Substitutions in a minibinder against a Thalassovita Hpt domain protein

The target was an Hpt domain protein from Thalassovita.

Target sequence: MINWERVQELYTELGAAEFSEVMEQLLDELHPIVEKLQAPDPLTVEADLHRLKSAAMNLGFADLADKCREVERHVQGLNTLHLKDTQEAAAPLHALLQCFDRSISVFDGEWSVHVAA

Starting minibinder: NRRERRRRRQLKDIFVFILRFPLDASPDDQAAYLAEVYEAIEKADVEESDKRRLRRAARRIEERARRAA

In silico complex, binder last:
Amino acid sequence: MINWERVQELYTELGAAEFSEVMEQLLDELHPIVEKLQAPDPLTVEADLHRLKSAAMNLGFADLADKCREVERHVQGLNTLHLKDTQEAAAPLHALLQCFDRSISVFDGEWSVHVAA
Amino acid sequence: NRRERRRRRQLKDIFVFILRFPLDASPDDQAAYLAEVYEAIEKADVEESDKRRLRRAARRIEERARRAA
């Protein structure tokens, strides 16, 4: 789910006080992107996925990054209108949204244990 | 103290800016982004020790970009 070595690296770099504030701001900025993907805009969906993938890679959200790559492949292989009109196209986006929610929950619940070790 | 709060906010804002680095962008876009990062670090009204922390964070992101490429 999460690359905790990367999270530990970030914690060491940022320090305890800055870490929680920086992570909170970064994750808060991802929420609007994820909300927009619930009703994807065909003009911006690829850019939104790229932004989310880049953030996931940088923060160590490994499963989220993989899910972003999977959805990108589907978007590139499908007409963007087709993504709006079929359950097959909607299922990869739904899985991505679930992965985001789970990744946040796991991070919030576990990061303090991992950085203390 | 108002000055210390401003400095802490700038430190946080630049850490956030660094961590927004587009790891999956083209090398040209990444280079442009890093140039803006280093400019922001040098212009910041923060302590030199904090600038060293920011520069180290930027170098680690740059290294991650090379490994991902």

Nothing was assayed; all structures and effects on binding were computed predictions.

The first mutant put leucine in place of both Phe15 and Phe17 in binder helix 1. Phe15 had rested against target Leu14 and Val22, while Phe17 had no steady contact. Predicted target engagement fell relative to the parent, the best design so far. No reliable bound structure emerged, so neither substitution could be singled out.

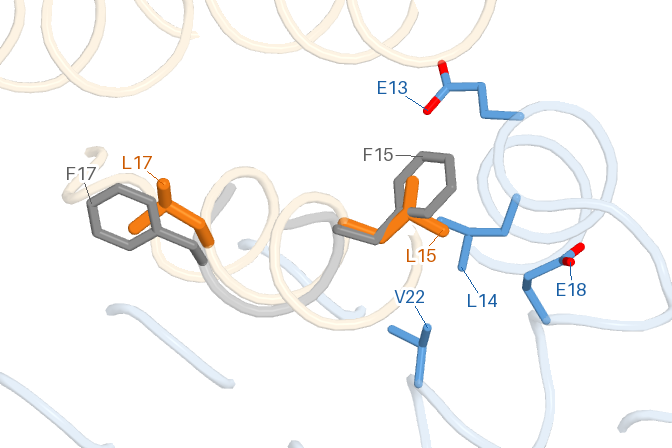
Leucines (orange) in place of binder Phe15 and Phe17 (gray), with target Leu14 and Val22 (blue). Each close-up shows one of several predicted models, with close polar atoms joined by dashes; some don't hold up in repeat predictions, and the text doesn't count them.

Next came tyrosine in place of Phe15 and glutamate in place of Arg53, a helix 3 residue that had bonded to the target's Leu14 backbone and paired with its Glu18. By prediction, these probably impaired binding. The pose was uncertain, though a carboxylate facing Glu18 could have turned attraction into repulsion.

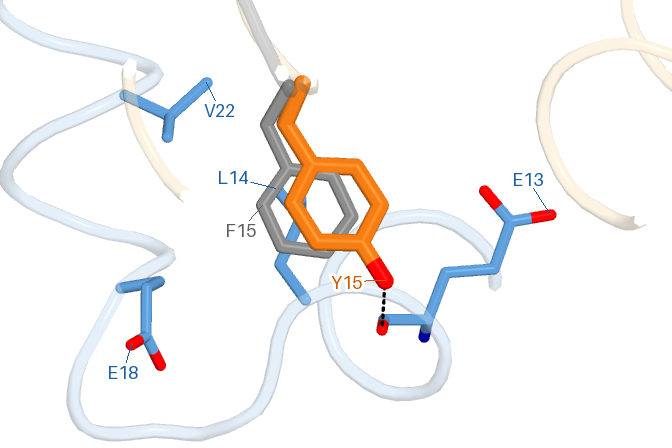
Tyrosine in place of binder Phe15, with target Leu14, Glu18 and Val22.

Lysine in place of Arg8 accompanied glutamine in place of Asp24. Arg8, in helix 1, had grazed target Ala17 and Glu18; Asp24, in the binder's loop, had bonded to target His50 and Lys53 near the like-charged Glu72. The computed effect on binding was essentially null, and the parent stayed. Lys8 made no lasting contact, while Gln24 hydrogen-bonded to Lys53 and touched target Ser54 and Met57, perhaps offsetting the lost salt bridge.

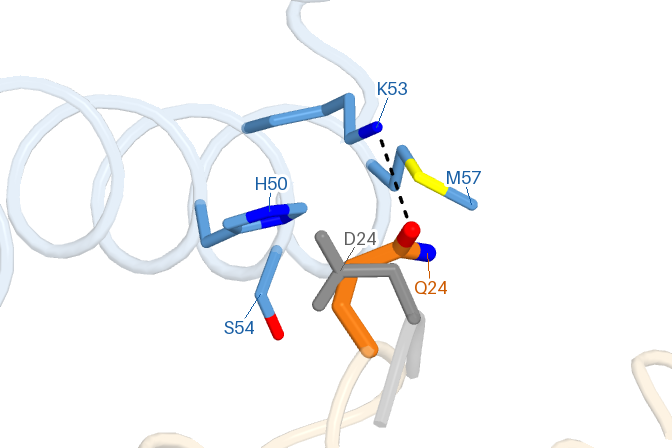
Glutamine in place of binder Asp24, with target His50, Lys53, Ser54 and Met57.

Another mutant had histidine in place of Phe15 and tyrosine in place of Leu19, which had reached from helix 1 to target Leu10, Leu14 and Leu26. Modelled engagement was reduced. Both new residues kept the old partners, and Tyr19 added a hydrogen bond to target Glu13. The contacts did not explain the loss, though burying polar groups among leucines may have been costly.

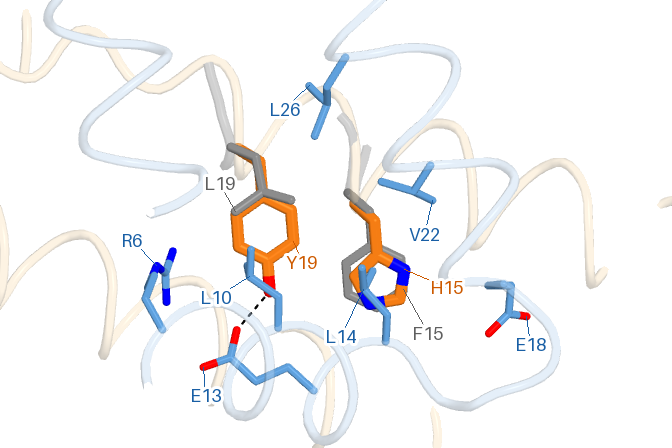
Histidine and tyrosine in place of binder Phe15 and Leu19, with target Leu10, Glu13, Leu14 and Val22.

Glutamine in place of Asp24, the partner of target His50 and Lys53, was then tried alone. It probably made little difference to predicted binding and was not kept. Gln24 hydrogen-bonded to Lys53 and lay against target Ser54, suggesting that a neutral polar group could stand in for aspartate.

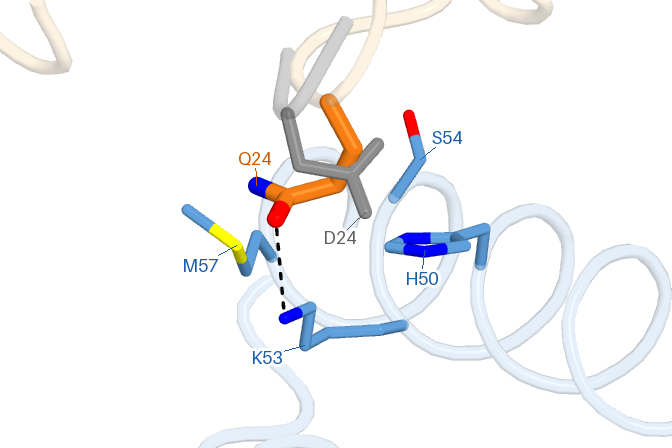
Glutamine in place of binder Asp24, with target His50, Lys53 and Ser54.

Valine went in place of Lys12 in helix 1, where lysine had touched target Glu21 and Val22 and hydrogen-bonded to Gln25. The computed effect on binding was favorable, and this mutant became the parent. Val12 kept the packing without the hydrogen bond, and binder Arg8 gained a bond to the target's Ala17 backbone. A compact nonpolar side chain may have covered Val22 with less flexibility to lose.

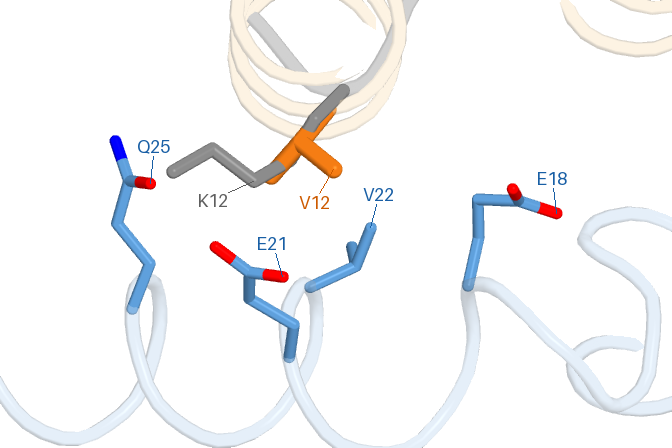
Valine in place of binder Lys12, with target Glu21, Val22 and Gln25.

Where helix 1 met the loop, histidine went in place of Arg20 and asparagine in place of Phe21. Arg20 had formed a salt bridge with target Glu29, and the Phe21 backbone had bonded to target Ser54. Predicted engagement dropped below the parent's. His20 touched target Leu26 and hydrogen-bonded to Glu29, while the Asn21 backbone bonded to target Asn58. Losing the charge pair was one plausible cause.

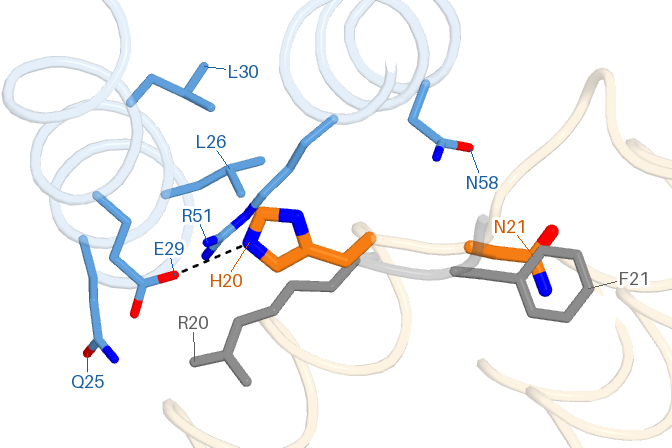
Histidine and asparagine in place of binder Arg20 and Phe21, with target Leu26, Glu29 and Asn58.

Phenylalanine in place of Val16 came with tyrosine in place of Arg60. Val16, in helix 1, had nestled among target Val22, Gln25 and Leu26; Arg60, in helix 3, had paired with target Glu13. The mutant was predicted to impair binding severely and gave no dependable pose. Crowding at position 16 or the missing charge at 60 could have been responsible.

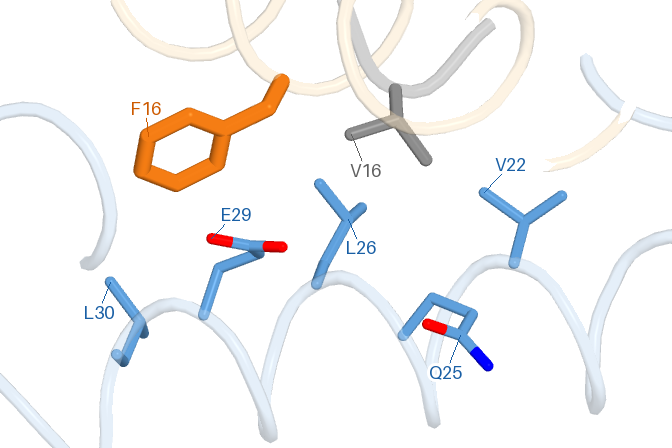
Phenylalanine in place of binder Val16, with target Val22, Gln25 and Leu26.

Histidine in place of Arg20, the partner of target Glu29, was next tried alone. Its computed effect on binding was unfavorable. His20 again met target Leu26 and hydrogen-bonded to Glu29, suggesting that a short, mostly neutral ring could not replace arginine's salt bridge.

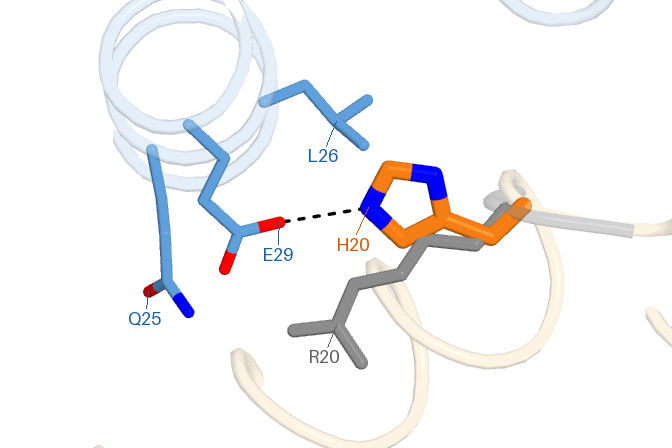
Histidine in place of binder Arg20, with target Leu26 and Glu29.

Glutamate in place of Asp24 was combined with phenylalanine in place of Arg64. Asp24 had bonded to target His50 and Lys53; Arg64, in helix 3, had bonded to the target's Met57 backbone while lying against its positively charged Arg6. Predicted engagement improved greatly, and both substitutions were carried forward. Glu24 kept the Lys53 salt bridge and leaned on His50 and Met57, while Phe64 covered target Arg6, Met57 and Asn58. Relieved repulsion and added packing likely helped, but the two contributions were not separated.

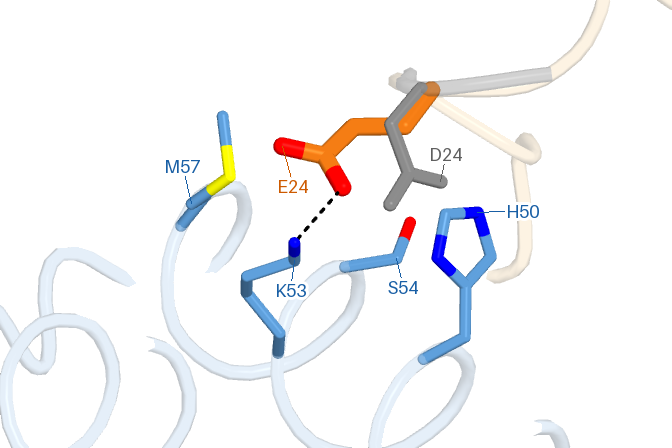
Glutamate in place of binder Asp24, with target His50, Lys53 and Met57.

Methionine went in place of Phe15 and alanine in place of Leu19, residues that together had covered target Leu10, Leu14, Glu18, Val22 and Leu26. Binding was expected to be far weaker. Met15 retained the ring's partners, but Ala19 no longer reached Leu10 or Leu14, and binder Val12 and Val16 also lost packing. The hydrophobic center was probably left underfilled.

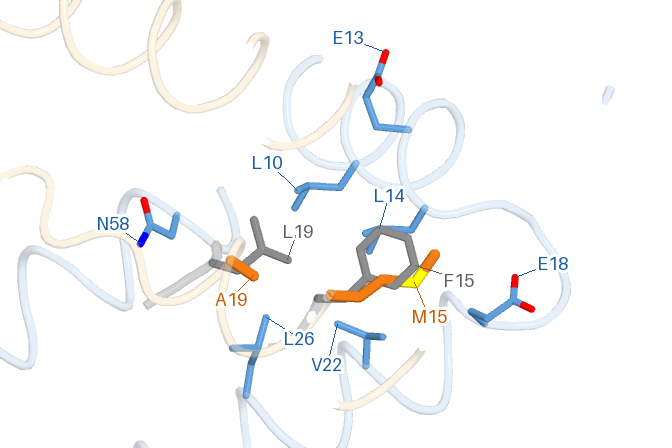
Methionine and alanine in place of binder Phe15 and Leu19, with target Leu10, Leu14, Val22 and Leu26.

Serine in place of Val12 accompanied glutamine in place of loop residue Leu23. Val12 had touched target Glu21 and Val22, and Leu23 had rested on target Met57 and Asn58. The computed effect on binding was strongly unfavorable. Ser12 only brushed the target, and binder Arg8 lost its bonds to target Ala17 and Glu21. Gln23 stayed on Met57 and hydrogen-bonded to Asn58, apparently too little to repay the loss of nonpolar surface.

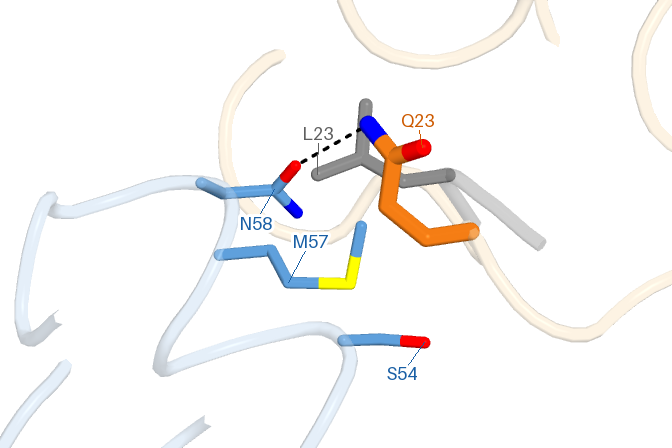
Glutamine in place of binder Leu23, with target Ser54, Met57 and Asn58.

Glutamine was put in place of Ile18, a helix 1 residue without steady target contact. Modelled engagement was lower than the parent's. Gln18 also stayed off the target, yet binder Leu11 lost target Glu18 and binder Ala57 lost target Glu13. The effect seemed indirect, perhaps through the packing of the binder's own helices.

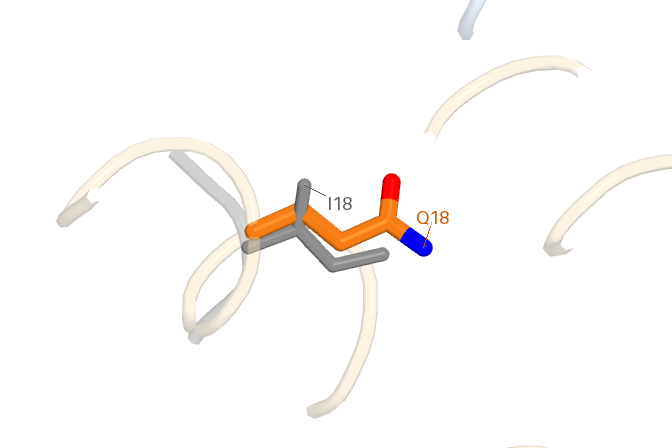
Glutamine in place of binder Ile18, with no target residue near enough to draw.

In helix 3, phenylalanine went in place of Ala57 and serine in place of Arg60, both of which had touched target Glu13. By prediction, the pair probably improved binding, and it joined the parent. Phe57 spread across target Leu10, Glu13 and Leu14, and Ser60 hydrogen-bonded to Glu13. Binder Leu19 traded Leu10 and Leu14 for target Asn58 and Leu59. Fuller hydrophobic coverage was a likely reason, though neither substitution was tried alone.

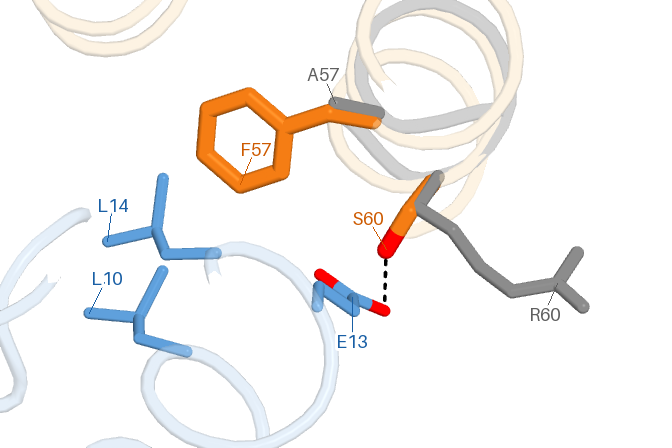
Phenylalanine and serine in place of binder Ala57 and Arg60, with target Leu10, Glu13 and Leu14.

Aspartate in place of Leu19 came with tyrosine in place of Phe64. Leu19 had lain against target Leu26, Asn58 and Leu59, and Phe64 against target Arg6 and Met57. The computed effect on binding was highly unfavorable. Asp19 gained a salt bridge to Arg6 and Tyr64 a bond to the Met57 backbone, but placing a charge among leucines probably cost more than these returned.

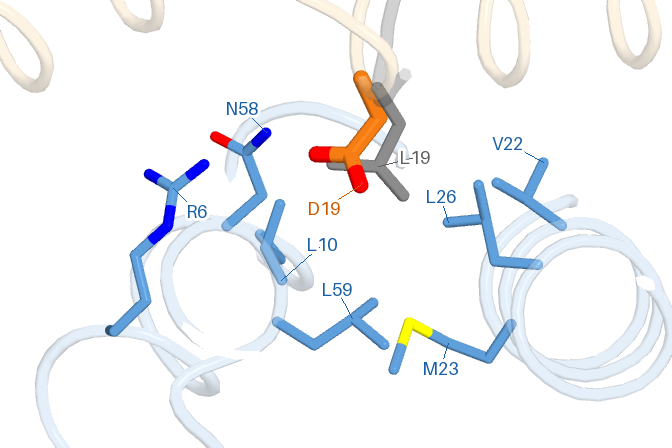
Aspartate in place of binder Leu19, with target Arg6, Leu26, Asn58 and Leu59.

Alanine went in place of Asp28, which sat in helix 2 without a regular target partner. Predicted engagement was comparable to that of the parent, which was retained. Ala28 found no partner either, consistent with a position outside the interface.

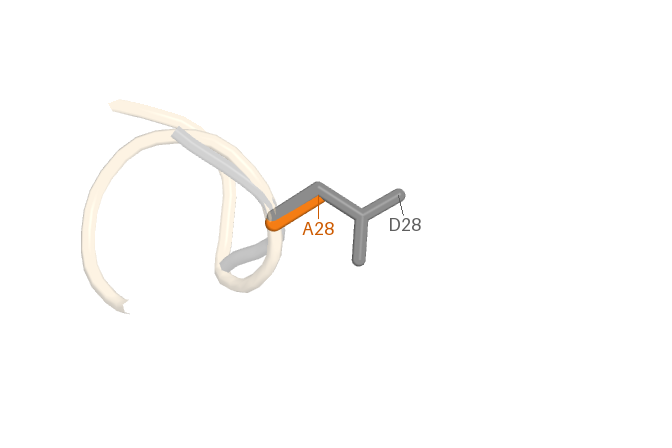
Alanine in place of binder Asp28, with no target residue near enough to draw.

The best design carried the substitutions to Val12, Glu24, Phe57, Ser60 and Phe64. Its interface was confidently modelled, and its predicted binding was far better than the starting design's.

Final minibinder: NRRERRRRRQLVDIFVFILRFPLEASPDDQAAYLAEVYEAIEKADVEESDKRRLRRFARSIEEFARRAA

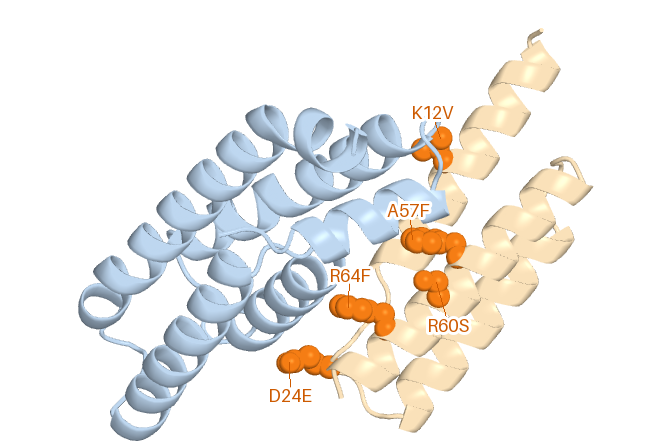
The final complex, with the target pale blue, the binder pale orange and the changed side chains as orange spheres.

The predictions favored nonpolar coverage of target Leu10, Leu14, Val22 and Leu26, supplied by compact valines at binder positions 12 and 16, leucine at 19 and phenylalanines at 15 and 57. Binder Leu23 and Phe64 extended that coverage to target Met57. Around it, the favored design matched charges, with binder Arg20 facing target Glu29, binder Arg8 and Arg53 facing target Glu18, and binder Glu24 facing target Lys53, although glutamine did about as well as aspartate there. Binder Ser60 offered a small polar partner for target Glu13. Mostly on the evidence of paired substitutions, the predictions argued against polar groups at 12, 15, 19 and 23, shrinking 19, enlarging 16 and a positive charge at 64. Single substitutions argued for keeping arginine at 20 and isoleucine at 18, and new hydrogen bonds or salt bridges did not rescue mutants that made the hydrophobic center more polar.